Engineer: The target is the bacterial ribonuclease VapC: MAQSFFDTNVILYLLGEGPKADRAETLLAQGGVISVQVLNEALVNCRRKAKMSHEEAGEFLGAIRALCETRPLTEGTHDIGRALGTRYGFSVYDSMIVAAALEAGCETLWSEDMHDGLLVEGRLRIVNPFRPG

The starting nanobody, numbered sequentially like the target, is: EVQLVESGGGLVQAGGSLRLSCAASGFTSLILKSGWYRQAPGKQRVVVASIGYSGSTYYPDSVKGRFTISRDNAKNTVYLQMNSLKPEDTAVYYCAKRALSRPFEYHWGQGTQVTVSS

The two are predicted to dock like this:
């Protein structure tokens, strides 16, 4: 079964409303993969933007961890990410997310803010799940 | 057990207003969003207002500017203020909530009828 990797903003749309939130719910209900970086970025947003208490943020992120496989960040992840940043021009954090998705063997990276449609290393497609068509 | 109870529906003349209420009980996990949906005879149930955990709201163009969702977290109640009602707003209106659970769950009320006469 092909696995999908979720960028942080896809997770955070669960806290908002509208078609993007509905789409994020559908995707996350199917499960997938995230990294510890995604959890940490989400935690910052839960606390600062959504104004969650520590308990609420823990409950939210705990549910995300139950739906998704969480991958660690390693020195290998870092090295791959730096090479991807050089080759594709990704920002530092984007390159680390892409690296984690490649290491996990994912075929799809769901991300709103990266280059929609880009095929990374011939095997990982970055897809914006919120674009019409 | 989770229960959602709608109230405030009824018959109203075109141009009039109604305020729907939805009282919730029995939720044991974080509620991610609450919304109002409607279903006219022979049509699919569609969203007319929703509010996310963060307080952000969504309205389709057909009701934007006329409908307002709000909530009172202390009372576990969500409201729909419907102004400038039109005959095409006639439908059964449902309250819905999505709880943070495994898997994600929508919970629905039984619905309240809104009829807008010419």
């Amino acid at each position: 079964m092909a696995q999908s990797f979720f960028d942080t903003n896809v997770i955070l749309y669960l806290l908002g409303e509208g078609p993007k939130a509905d789409r994020a719910e559908t995707l996350l209900a199917q499960g997938g993969v995230i990294s510890v970086q995604v959890l940490n970025e989400a935690l910052v947003n839960c606390r600062r933007k959504a104004k969650m208490s520590h308990e609420e943020a823990g409950e939210f992120l705990g549910a995300i961890r139950a739906l998704c496989e969480t991958r660690p960040l390693t020195e290998g992840t870092h090295d791959i990410g730096r090479a991807l940043g050089t080759r594709y021009g990704f920002s530092v954090y984007d390159s680390m997310i892409v690296a984690a998705a490649l290491e996990a063997g994912c075929e799809t990276l769901w991300s709103e803010d990266m280059h929609d449609g880009l095929l990374v290393e011939g095997r990982l497609r970055i897809v914006n799940p919120f674009r019409p068509g | 057990e989770v229960q959602l109870v709608e109230s405030g529906g009824g018959l109203v003349q075109a141009g009039g207003s109604l305020r729907l209420s939805c009282a919730a009980s029995g939720f044991t996990s974080l509620i991610l969003k609450s919304g109002w949906y409607r279903q006219a005879p022979g049509k699919q149930r569609v969203v007319v207002a929703s509010i996310g955990y963060s307080g952000s709201t969504y309205y389709p163009d057909s009701v934007k500017g006329r409908f307002t969702i709000s909530r009172d977290n202390a009372k576990n109640t969500v409201y729909l203020q419907m102004n400038s009602l039109k005959p095409e707003d006639t439908a059964v209106y449902y309250c819905a909530k999505r709880a943070l659970s495994r898997p994600f769950e929508y919970h629905w009320g039984q619905g309240t009828q809104v009829t807008v006469s010419s």

Analyst: All structures and binding changes here are computed predictions, unconfirmed by measurement.

Engineer: What does P103I do in the binder's CDR3?

Analyst: Pro103 has no consistent contact with the target. The mutant scores above the starting design and becomes the baseline. Ile103 rests against target Leu67, so added hydrophobic contact probably explains the gain.

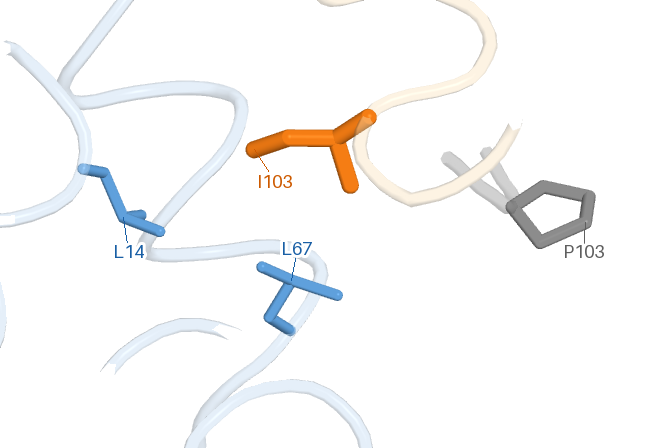
P103I near target Leu14 and Leu67, with the old side chain overlaid in gray, the new one orange and target residues blue. Throughout, dashed lines are the polar contacts of just the one model drawn; the description keeps to bonds found in a majority of the models.

Engineer: And L100W+I103V?

Analyst: Binder Leu100 touches target Glu59, Phe60 and Ala63, while Ile103 meets target Leu67. The pair brings a predicted loss. Trp100 lies against target Leu14, Ala63 and Ile64, and Val103 loses Leu67. Either the bulkier ring or the shorter branch could be responsible.

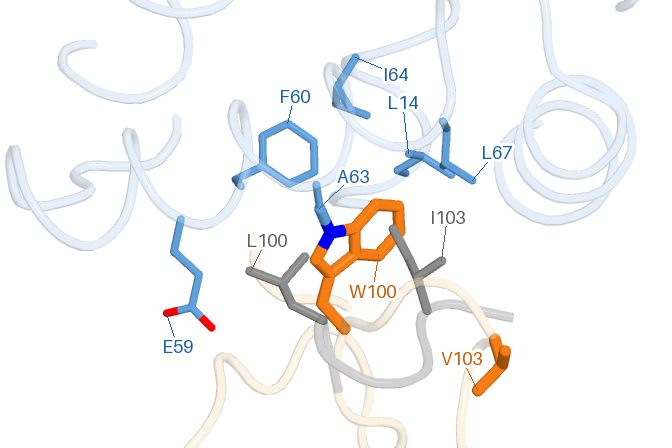
L100W+I103V with target Leu14, Glu59, Phe60, Ala63, Ile64 and Leu67.

Engineer: What about L32F in CDR1?

Analyst: Leu32 leans on target Phe60. This mutant scores below the baseline. Phe32 finds no lasting partner, and binder Lys33 loses its salt bridge to target Asp22, suggesting that the rigid ring unsettles the loop.

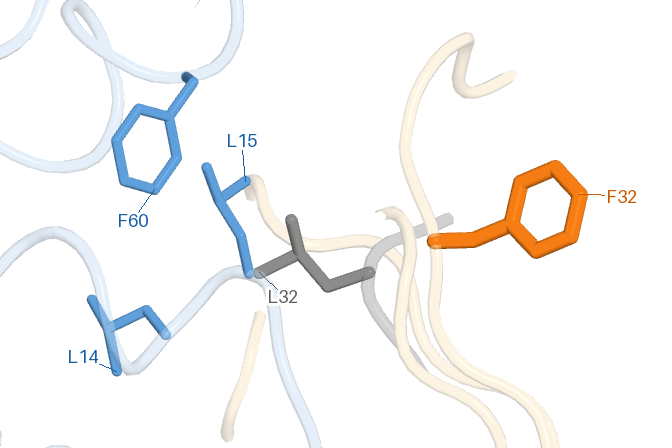
L32F near target Leu14, Leu15 and Phe60.

Engineer: How does L32K+I51R fare?

Analyst: Leu32 contacts target Phe60, and Ile51 in CDR2 only grazes target Glu17. The predicted loss is large. Lys32 loses Phe60, while Arg51 still only grazes Glu17. A charge beside a hydrophobic patch may be costly, though the substitutions' effects cannot be separated.

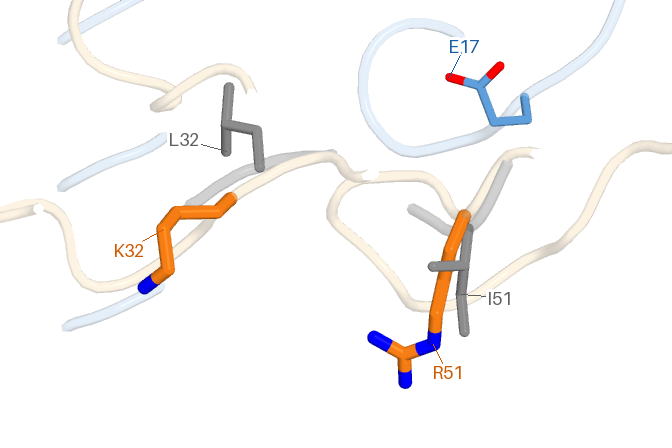
L32K+I51R with target Glu17, the old binder overlaid on the new pose.

Engineer: What happens with G52A+S54D in CDR2?

Analyst: Gly52 skims target Leu15, Gly16 and Glu17, and Ser54 hydrogen-bonds to the Leu15 backbone. This is a predicted gain, and both substitutions are carried forward. Ala52 nestles against Gly16 and Glu17, while Asp54 keeps the backbone-to-backbone bond and sits against Leu15. The added methyl may fill a small gap, but the credit belongs to the pair.

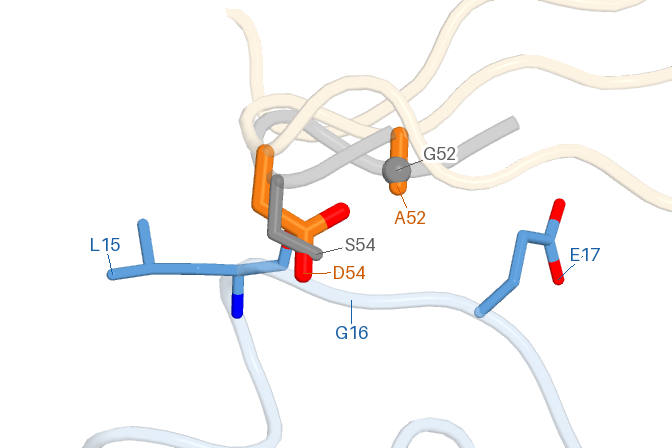
G52A+S54D beside target Leu15, Gly16 and Glu17.

Engineer: And L30I+R102Y?

Analyst: In this baseline, binder Leu30 touches target Phe60, and Arg102 brushes target Ala66 and Leu67. The mutant scores about level, so the baseline stays. Ile30 meets target Glu56 instead, and Tyr102 holds no regular contact. Contacts seem to be traded without net benefit.

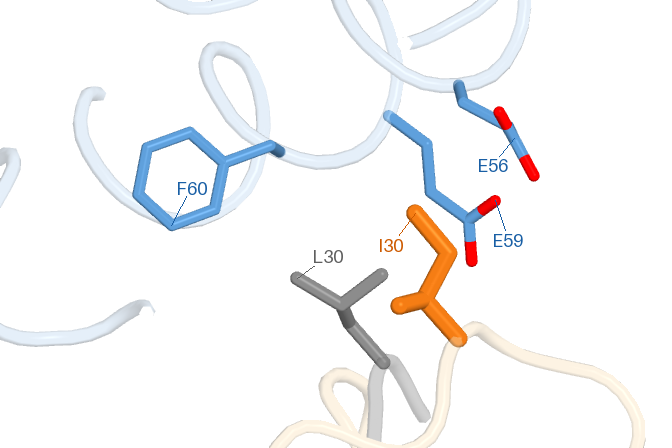
L30I near target Glu56, Glu59 and Phe60.

Engineer: What comes of L32I+S101R?

Analyst: Leu32 now only skirts target Leu14 and Leu15, as Ser101 does target Ala63 and Ala66. Predicted binding is essentially unchanged, and neither substitution is kept. Ile32 makes the same faint contacts, and Arg101 has no settled partner. Isoleucine probably resembles leucine enough to be tolerated.

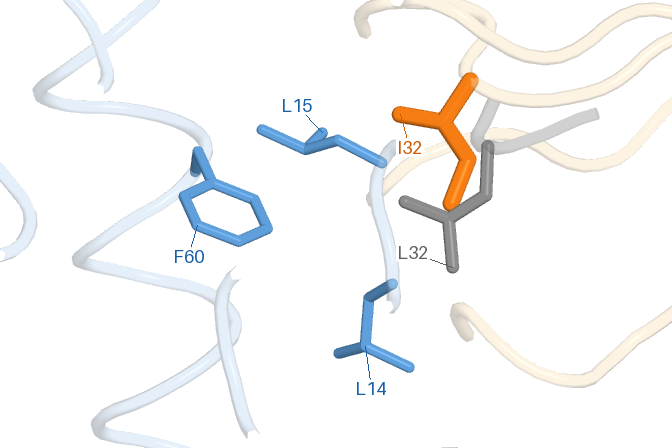
L32I with target Leu14, Leu15 and Phe60.

Engineer: How about A52L?

Analyst: Ala52 fits against target Gly16 and Glu17. The mutant scores far below the baseline. Leu52 keeps only Gly16, the binder shifts, and its Lys33 loses contacts with target Glu17 and Asp22. The space beside this target loop seems too tight for leucine.

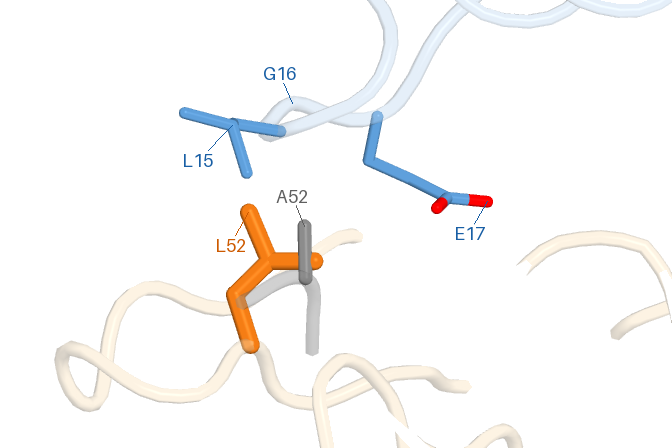
A52L beside target Leu15, Gly16 and Glu17.

Engineer: And Y53P, next door?

Analyst: Tyr53 touches target Leu15 and Met52, and its backbone hydrogen-bonds to that of Leu15. A large predicted loss follows. Pro53 still touches Leu15, but the bond and the Met52 contact disappear. Proline lacks both a backbone NH and tyrosine's reach, which likely explains it.

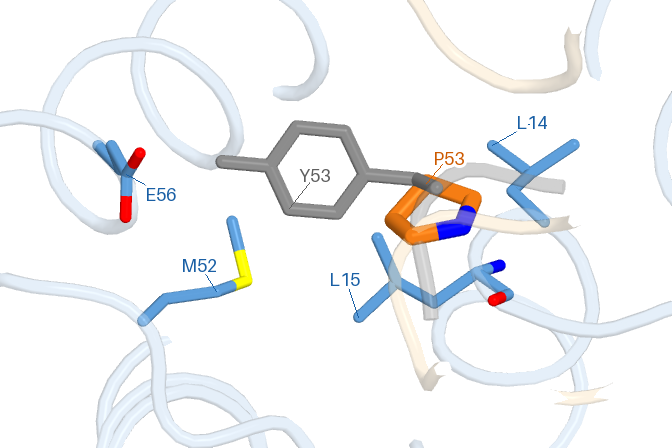
Y53P with target Leu14, Leu15, Met52 and Glu56.

Engineer: What does D54A do?

Analyst: Asp54 lies against target Leu15, bonded backbone to backbone. This mutant scores far below the baseline. Ala54 touches target Ala50 instead, and binder Tyr53 and Ser56 also lose their hydrogen bonds to the target backbone. Aspartate may help hold CDR2 in the shape those bonds need.

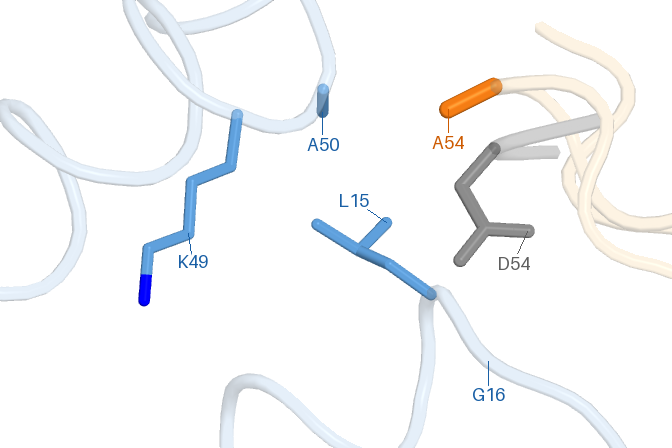
D54A near target Leu15, Gly16, Lys49 and Ala50.

Engineer: Where does L32W land?

Analyst: Leu32 has only glancing contact with target Leu14 and Leu15. The substitution gives a predicted loss. Trp32 makes no sustained contact, and binder Lys33 loses target Glu17 and Asp22. As with phenylalanine, the ring probably disturbs its neighbors.

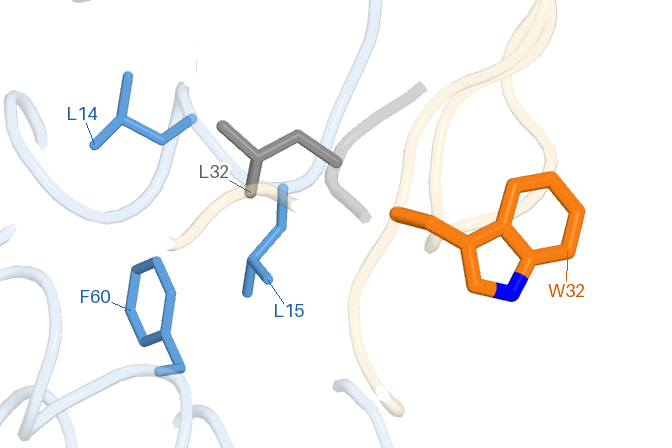
L32W near target Leu14, Leu15 and Phe60.

Engineer: And L30G in CDR1?

Analyst: Leu30 rests on target Phe60. The mutant scores far above the baseline and replaces it. The Gly30 backbone and binder Ser29 both hydrogen-bond to target Glu59. Binder Leu32 settles against target Leu15, and Lys33 bonds to the backbone of target Gly16. Glycine's small size and flexibility plausibly let the loop seat better, outweighing the contacts lost.

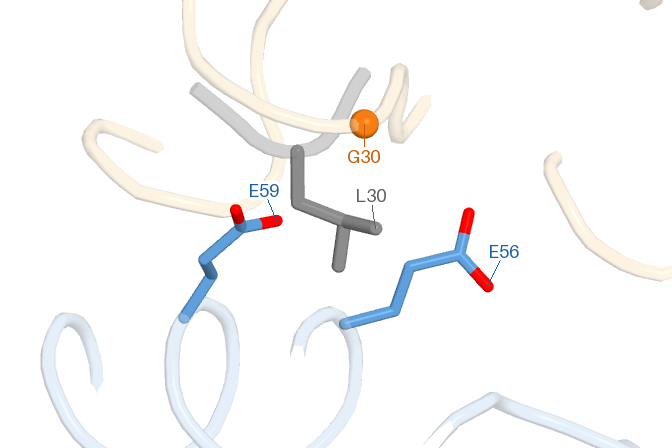
L30G near target Glu56 and Glu59, the old binder overlaid on the new pose.

Engineer: What about T28D+A52H?

Analyst: Thr28 brushes target Glu59, and Ala52 sits against target Gly16 and Glu17. Together the substitutions bring a large predicted loss. His52 keeps those contacts and bonds to the Gly16 backbone, but binder Lys33 loses its hold on target Gly16, Glu17 and Glu25. Histidine may crowd out the lysine, although Asp28, still near Glu59, could add charge repulsion.

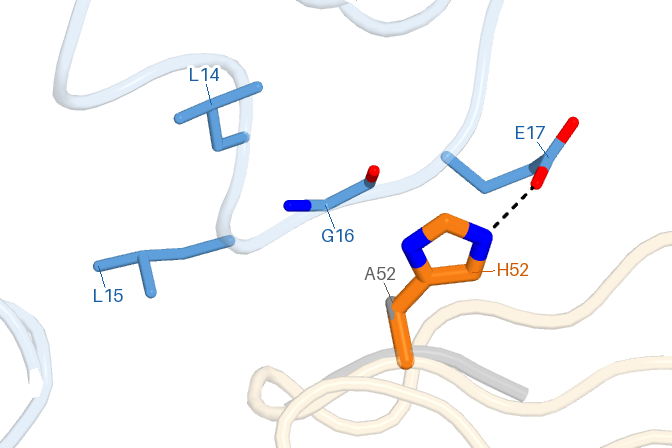
A52H with target Leu14, Leu15, Gly16 and Glu17.

Engineer: How does D54F+S101H compare?

Analyst: Asp54 touches and hydrogen-bonds to target Leu15, while Ser101 grazes target Glu59 and Ala63. The pair scores below the baseline. Phe54 retains the Leu15 interactions and adds target Ala50, and His101 stays peripheral. The contacts do not explain this loss.

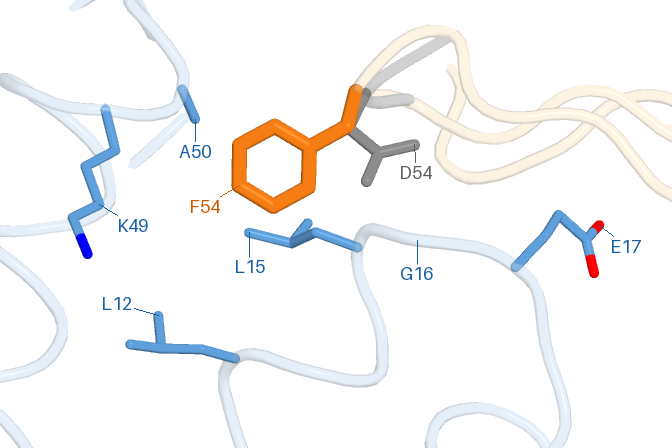
D54F among target Leu12, Leu15, Gly16, Glu17, Lys49 and Ala50.

Engineer: And Y58R in CDR2?

Analyst: Tyr58 lies against target Glu17. The prediction is about even, so tyrosine stays. Arg58 forms salt bridges with target Glu17 and Asp22, while binder Ala52 loses contact with Glu17. The cost of stripping water from the charges may cancel their attraction.

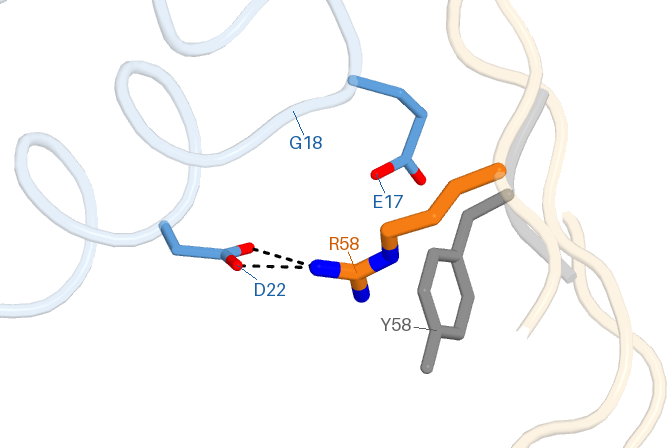
Y58R near target Glu17, Gly18 and Asp22.

Engineer: What happens with D54H?

Analyst: Asp54 has its contact and backbone bond with target Leu15. The result is a predicted loss. His54 touches target Leu15 and Ala50, but both it and binder Tyr53 lack the backbone bond to Leu15. This again suggests that aspartate supports the loop's shape.

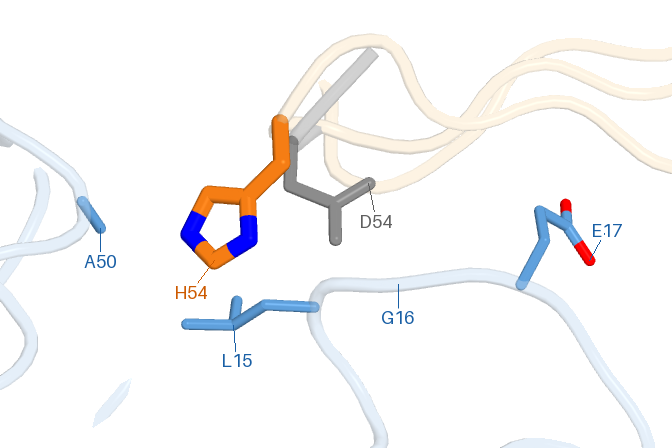
D54H with target Leu15, Gly16, Glu17 and Ala50.

Engineer: Which design comes out best overall?

Analyst: P103I+G52A+S54D+L30G scores far above the start, with a confidently predicted interface. Its sequence is: EVQLVESGGGLVQAGGSLRLSCAASGFTSGILKSGWYRQAPGKQRVVVASIAYDGSTYYPDSVKGRFTISRDNAKNTVYLQMNSLKPEDTAVYYCAKRALSRIFEYHWGQGTQVTVSS

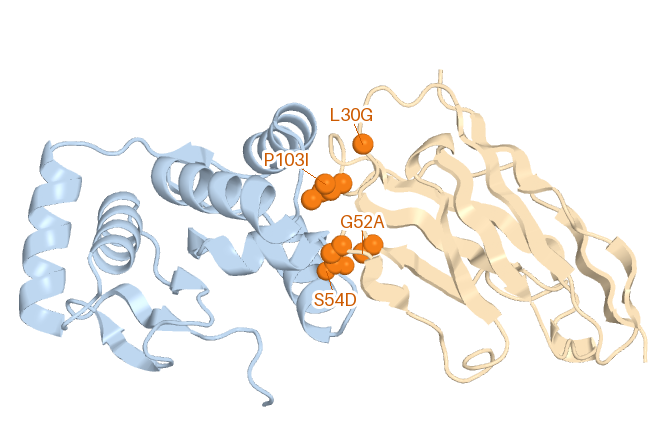
The final complex, with the target pale blue, the binder pale orange and side chains that differ from the start as orange spheres.

Engineer: So what does this target want from a binder?

Analyst: The predictions favor a CDR2 that hugs target Leu15 through Glu17. Binder Tyr53 and Asp54 supply backbone hydrogen bonds, Ser50 and Ser56 bond to Glu17, and position 52 stays as small as alanine. In CDR1, they favor glycine at 30, with the loop bonding to target Glu59, and a medium aliphatic side chain at 32. Binder Lys33 and Arg98 provide positive charge for target Glu25. In CDR3, hydrophobic Leu100, Ile103 and Phe104 cover the patch around target Leu28, Phe60 and Leu67.

They disfavor aromatic rings and possibly lysine at binder position 32, bulk at 52, proline at 53, and alanine, histidine or possibly phenylalanine at 54. An extra contact or salt bridge need not improve predicted binding, and preserving the loops' close fit appears to matter more.